The starting design was a 71-residue minibinder that laid two helices against a largely helical surface of its target, the His-Xaa-Ser system protein HxsD from Labilibaculum. All structures and binding effects described here came from computation rather than measurement.

Target sequence: MSNEISQTSFQIKASGDYYTESIISKCIYWLCNKYLVSVSKSNDDFIVDIQKKEDHFIDGEIDQIESKFYQDLNDYKTREMIQEETRSIKDILLVKAFSHGIDINDKLITQILDNAND

Starting binder sequence: SSRAEQLRFLRAALKTVEDFERAAKRIAERNRRRLEAGDEGSAELLEEYKEAAREYRSERKLIRALIRELQ

Predicted starting complex, target first:
Amino acid sequence: MSNEISQTSFQIKASGDYYTESIISKCIYWLCNKYLVSVSKSNDDFIVDIQKKEDHFIDGEIDQIESKFYQDLNDYKTREMIQEETRSIKDILLVKAFSHGIDINDKLITQILDNAND
Amino acid sequence: SSRAEQLRFLRAALKTVEDFERAAKRIAERNRRRLEAGDEGSAELLEEYKEAAREYRSERKLIRALIRELQ
Repeated sequence: MSNEISQTSFQIKASGDYYTESIISKCIYWLCNKYLVSVSKSNDDFIVDIQKKEDHFIDGEIDQIESKFYQDLNDYKTREMIQEETRSIKDILLVKAFSHGIDINDKLITQILDNAND
Repeated sequence: SSRAEQLRFLRAALKTVEDFERAAKRIAERNRRRLEAGDEGSAELLEEYKEAAREYRSERKLIRALIRELQ
């Protein structure tokens, strides 16, 4: 991703249509230990401003931060996508079981409902 | 719908959940290695994906039980 780079700060842009505020917050949490991090939203994009507290960025440091940030974005988004698909599967299984007269005992129904709460 | 249609649906759902379980285990393992290499932030992703794998394992077992009931 093409970002504006300076000796003391740089920005990362992430799609607000694809990522949620929750995902962005999780990705920046550990950066706040070492950097001054602020997040704003411009139209449909999150703008993450990352600033050195005292020194300048050294060679490779910005690339490392960006690489980790995007890896974390992908992992958190993948978790979200899988959770949504799995929730859909649970709902469809219940509807199909009852709509088509599958003889499901009370233990199986309870397990389906319990797994939806776990 | 027919028993055959129900089984086709359940077998497709089983494959999806099995694929998700394998993916979750792989991503958990990647984050475990990152954590061992000193990336402290990977601990949360490791826990997230370990939990995901447990959820999919439970769903896989339930779908298999439903298939067994219909066969």

At one end of the interface, binder Arg30, Asn31 and Arg34 surrounded target Asp75, while binder Leu45 rested against target Asp72, Asp75 and Tyr76. In the middle, binder Glu48 and Glu55 paired with target Arg79, and binder Phe20 and Tyr56 covered target Ile82. At the other end, binder Phe9 and Ile63 met target Ile92 and Leu93, respectively. Each mutant was made from and compared with the template, meaning the best design up to that point.

## Mutant 1

Arg30→His/Ser58→Asn gave a large predicted loss. Binder Arg30 had formed a salt bridge with target Asp75, whereas Ser58 had no consistent partner. The mutant could not be placed reliably, but a shorter, mostly uncharged histidine would be a poor substitute in that bridge.

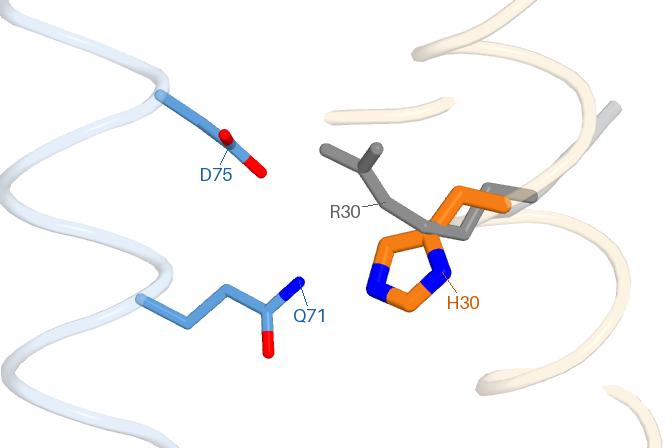
Arg30→His beside target Gln71 and Asp75, with the old side chain gray, the new one orange and target residues blue. These views use one predicted model apiece and draw its polar contacts as dashes; the discussion ignores those that don't recur across predictions.

## Mutant 2

Leu45→Met/Tyr56→Phe was predicted to impair binding. The leucine had lain against target Asp72, Asp75 and Tyr76, and the tyrosine against target Ile82 and Thr86. Without a dependable model, the effects of a more flexible side chain and a missing hydroxyl could not be separated.

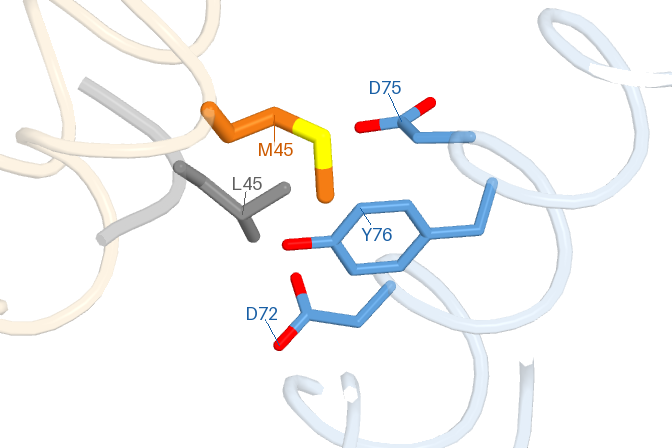
Leu45→Met with target Asp72, Asp75 and Tyr76.

## Mutant 3

Glu44→Pro was computed to be favorable and became the template. The glutamate had hydrogen-bonded to target Tyr76, while proline only grazed target Trp30 and Tyr76, so the contacts did not explain the gain. Proline may instead have stiffened the backbone near the start of the binder's second helix.

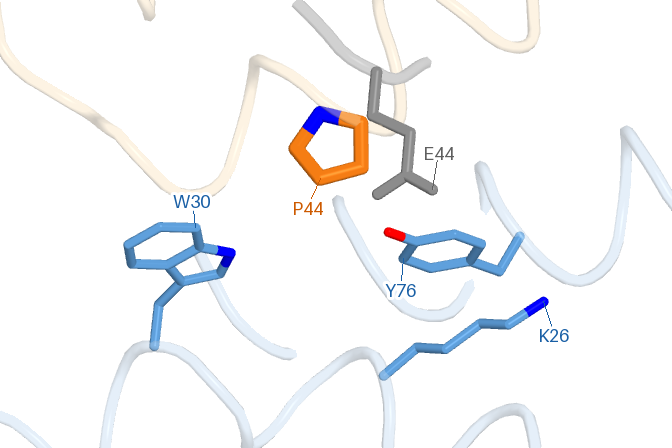
Glu44→Pro near target Lys26, Trp30 and Tyr76.

## Mutant 4

A predicted loss followed Phe20→Met/Arg68→Ala. The phenylalanine had covered target Ile82 and Glu85, while the arginine had made no lasting contact. Removal of the ring was thus the likelier cause, although the mutant's placement was uncertain.

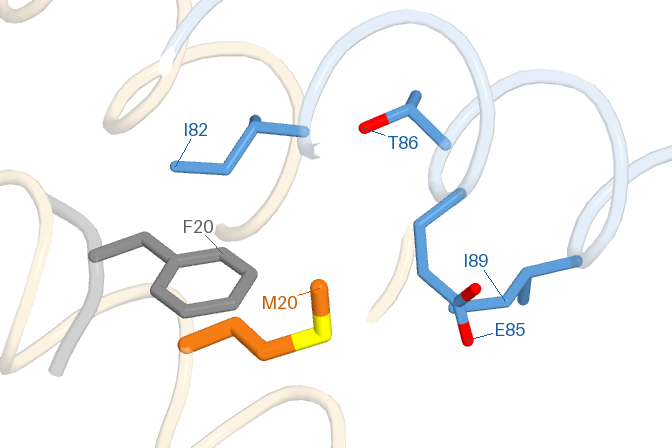
Phe20→Met with target Ile82, Glu85, Thr86 and Ile89.

## Mutant 5

Leu45→Asn/Glu59→Arg was predicted to be strongly deleterious. No reliable complex emerged, and either mutation could have contributed. Asparagine offered less nonpolar surface to target Tyr76, and arginine reversed a charge that had paired with target Lys90.

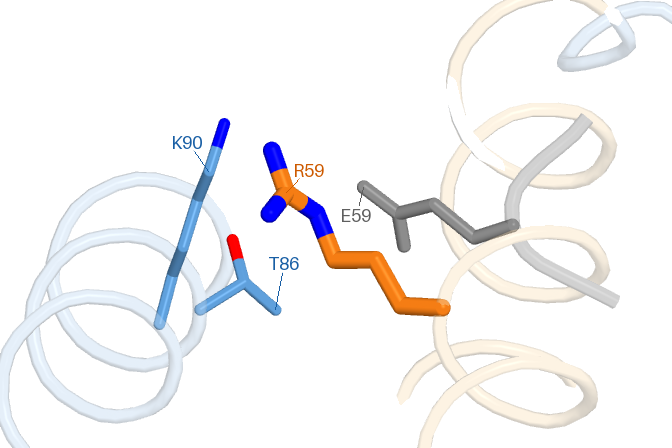
Glu59→Arg beside target Thr86 and Lys90.

## Mutant 6

Leu45→Phe/Leu66→Ile was computed to be highly unfavorable, leaving the binding mode unresolved. Binder Leu66 had only brushed target Leu93, so suspicion fell on position 45, where a rigid ring may not have fitted among target Asp72, Asp75 and Tyr76.

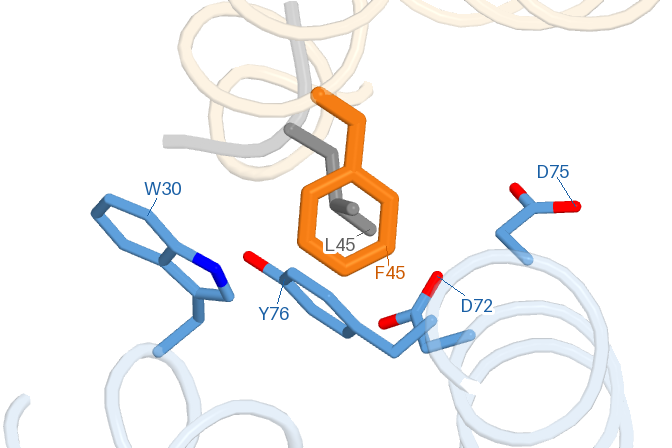
Leu45→Phe with target Trp30, Asp72, Asp75 and Tyr76.

## Mutant 7

Phe9→Pro/Phe20→His was predicted to be neutral and was not retained. Proline gave up the contact with target Ile92, but histidine stayed against target Ile82 and hydrogen-bonded to target Glu85. Binder Thr16 and Val17 also settled onto target Ile89, so gains and losses may have cancelled.

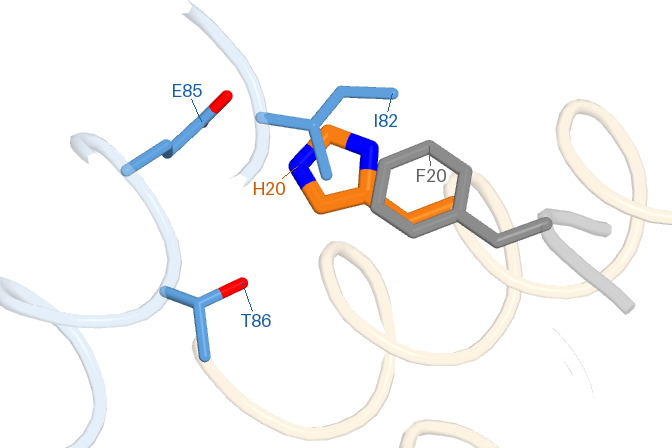
Phe20→His beside target Ile82, Glu85 and Thr86.

## Mutant 8

Val17→Ile/Ile27→His was predicted to impair binding severely. The valine had lacked a regular partner, and the isoleucine had only skimmed target Asp75 and Thr78. These sparse contacts did not account for the result, and the mutant yielded no trustworthy structure.

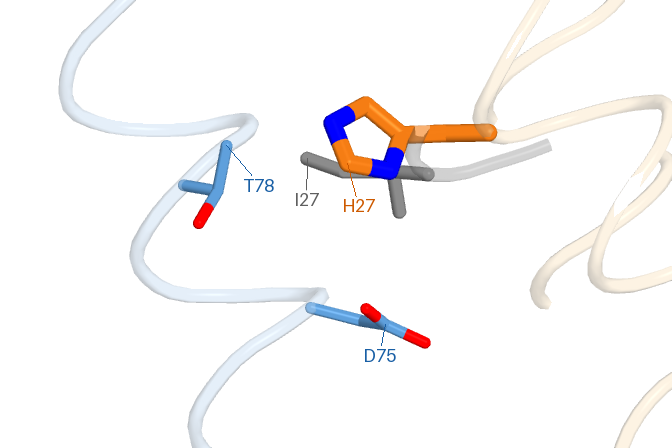
Ile27→His near target Asp75 and Thr78.

## Mutant 9

With Leu45→Asn/Glu69→Trp, the predicted loss was large. Binder Glu69 had not consistently touched the target, which suggested that losing leucine's fit against target Asp72, Asp75 and Tyr76 mattered more. The model was too uncertain to confirm this.

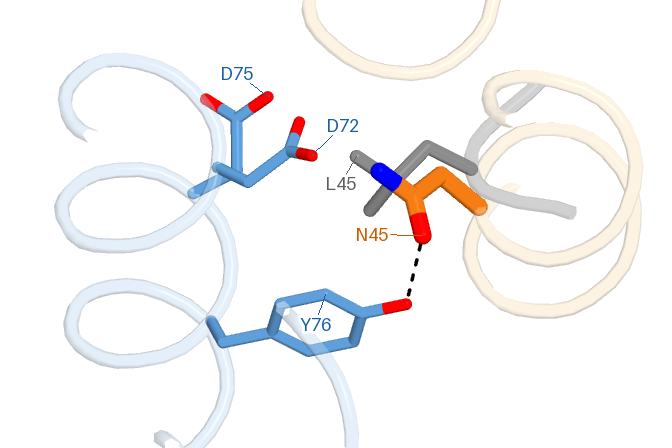
Leu45→Asn with target Asp72, Asp75 and Tyr76.

## Mutant 10

Ile27→Gln/Glu40→Pro was predicted to be very harmful and gave no well-defined complex. Binder Glu40 had leaned on target Trp30, and proline may have disturbed that contact or the local backbone. A polar replacement for binder Ile27, beside target Asp75 and Thr78, was also a plausible cause.

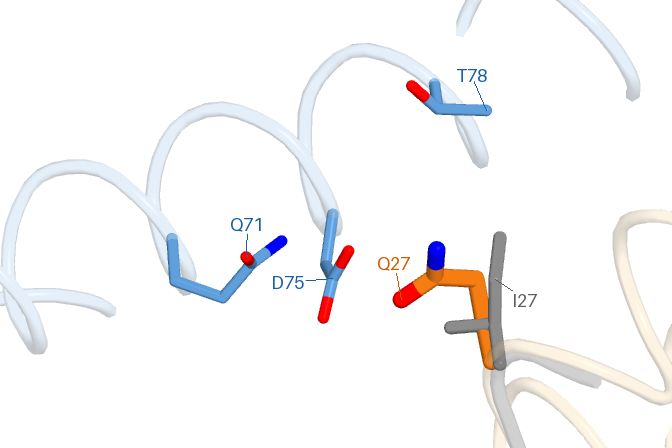
Ile27→Gln, superimposed on the template's pose, near target Gln71, Asp75 and Thr78.

## Mutant 11

Gln6→Tyr/Glu69→His was predicted to be harmless, and the template stood. Where glutamine had scarcely reached target Lys96, tyrosine contacted target Lys96, Ala97, His100, Ile102 and Ile104 and hydrogen-bonded to the backbone of target Leu93. The new histidine met target Leu108. However, the binder shifted, separating its Phe20 from target Ile82 and its Glu59 from target Lys90, which perhaps offset the added contacts.

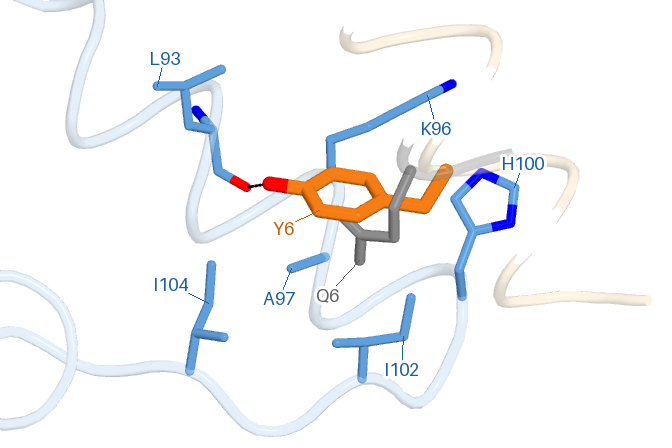
Gln6→Tyr among target Leu93, Lys96, Ala97, His100, Ile102 and Ile104.

## Mutant 12

Leu45→Tyr/Lys61→His produced a steep predicted loss. Binder Lys61 had made no persistent contact, so a poor fit of the bulky ring at leucine's site beside target Asp72 and Tyr76 seemed more likely. The mutant's orientation remained doubtful.

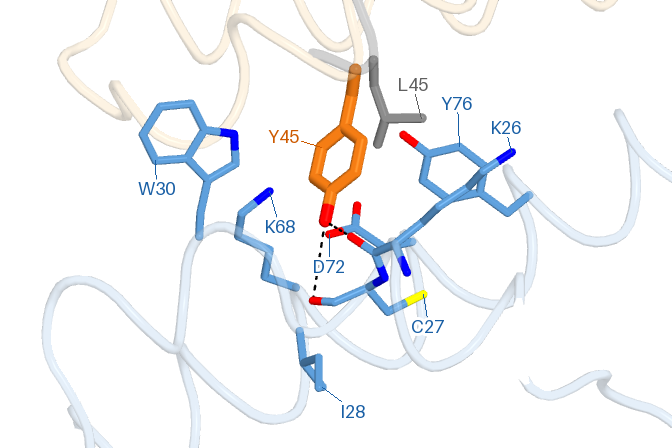
Leu45→Tyr with target residues including Trp30, Lys68, Asp72 and Tyr76.

## Mutant 13

Asn31→Asp/Glu55→Asp was computed to be strongly unfavorable. Although no credible pose resulted, the old contacts suggested two explanations. The first mutation turned a hydrogen-bond partner of target Asp75 into a like charge, and the second shortened a side chain that had bridged to target Arg79.

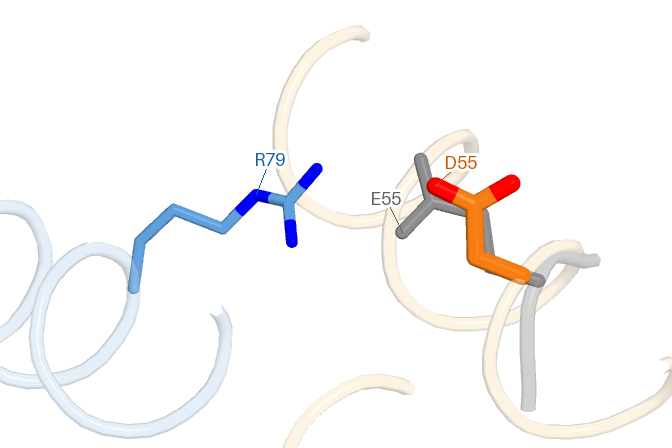
Glu55→Asp, superimposed on the template's pose, beside target Arg79.

## Mutant 14

Leu10→Met/Arg34→Gln was predicted to improve binding, and both mutations were carried forward. The arginine had paired with target Asp72 but lay close to the positive target Lys68. Glutamine hydrogen-bonded to target Gln71 instead, and new hydrogen bonds joined binder Arg30 to target Gln71 and binder Ser42 to target Lys68. Methionine replaced a glancing contact with target Leu93 by packing against target Lys96. Reduced repulsion, hydrogen bonding and packing could each have contributed.

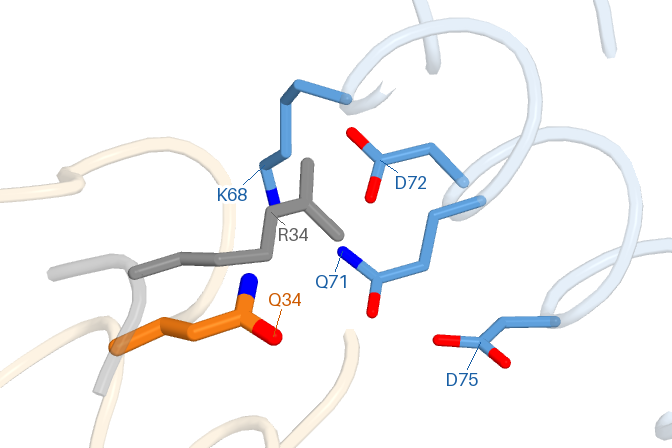
Arg34→Gln with target Lys68, Gln71, Asp72 and Asp75.

## Mutant 15

Tyr49→Phe/Glu59→Leu brought a predicted gain and supplied the new template. Phenylalanine lost tyrosine's hydrogen bonding to the target backbone but remained against target Asp75 and Arg79. Leucine, like the glutamate before it, lay along target Lys90, which now formed a salt bridge with binder Glu55. Leucine may have suited the lysine's hydrocarbon stem, though neither mutation was tested alone. Elsewhere, contacts were both gained and lost.

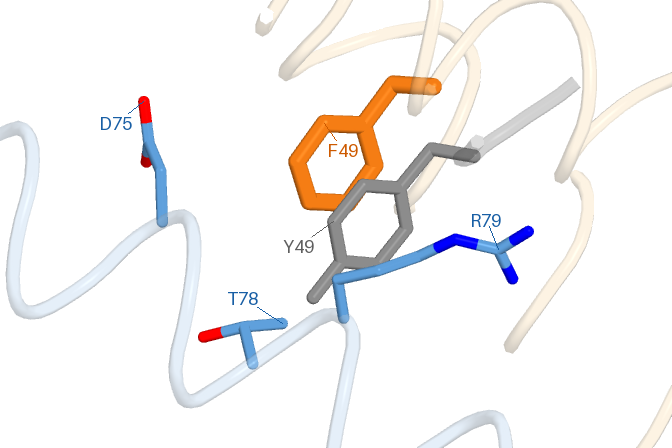
Tyr49→Phe beside target Asp75, Thr78 and Arg79.

## Mutant 16

Glu40→Tyr/Leu45→Arg was predicted to be highly deleterious. Tyrosine lost the contact with target Trp30. Arginine formed a salt bridge with target Asp72, but left target Asp75 and brought its charge near target Lys68. The new ion pair apparently could not repay those costs.

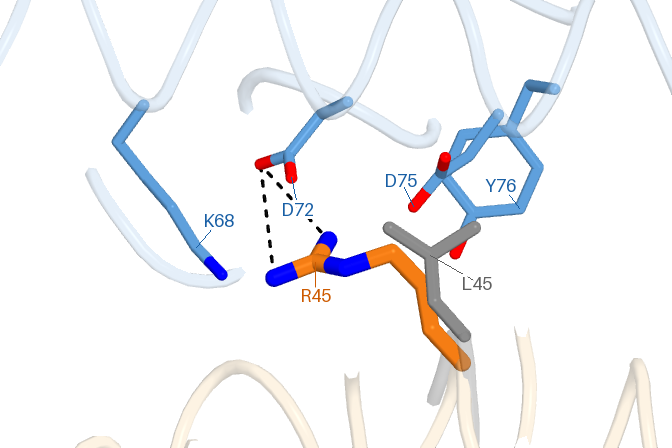
Leu45→Arg among target Lys68, Asp72, Asp75 and Tyr76.

## Mutant 17

Phe49→His was predicted to be neutral and was not adopted. Histidine stayed against target Arg79 and exchanged packing on target Asp75 for a hydrogen bond to its backbone, suggesting that this site accepted polar as well as nonpolar rings.

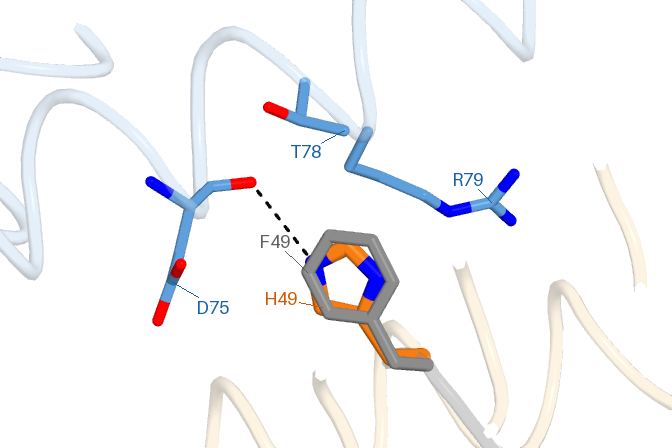
Phe49→His beside target Asp75, Thr78 and Arg79.

## The preferred interface

The best design was mutant 15, which carried Leu10→Met/Arg34→Gln/Glu44→Pro/Tyr49→Phe/Glu59→Leu. It showed a large predicted gain over the starting design, with a confidently modelled interface.

Final binder sequence: SSRAEQLRFMRAALKTVEDFERAAKRIAERNRRQLEAGDEGSAPLLEEFKEAAREYRSLRKLIRALIRELQ

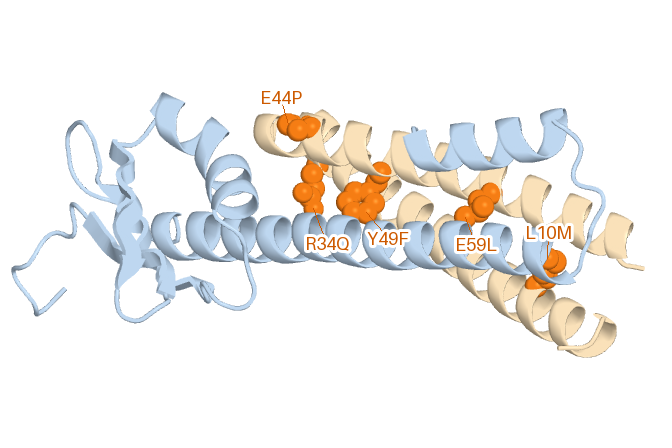
The final complex, with the target pale blue, the binder pale orange and side chains that differ from the start as orange spheres.

The predictions favored a binder that complemented the target's charges, with Arg30 and Asn31 facing target Asp75, Glu48 and Glu55 facing target Arg79, and Asp39 and Ser42 facing target Lys68. Nonpolar packing came from binder Leu45 on target Tyr76, binder Phe20 and Tyr56 on target Ile82, and binder Phe9, Met10 and Ile63 around target Ile92 and Leu93. Rings appeared to suit binder positions 20 and 49, with histidine tolerated at each. Proline was favored at position 44, as were the pairs Met10/Gln34 and Phe49/Leu59.

The predictions argued most consistently against replacing binder Leu45, since methionine, asparagine, phenylalanine, tyrosine and arginine all accompanied losses. They also discouraged polar replacements for binder Ile27, substitution of binder Glu40, weakening the partners of target Asp75 or Arg79, and positive charge near target Lys68. Each of these cautions rested on double mutants and therefore remained an inference.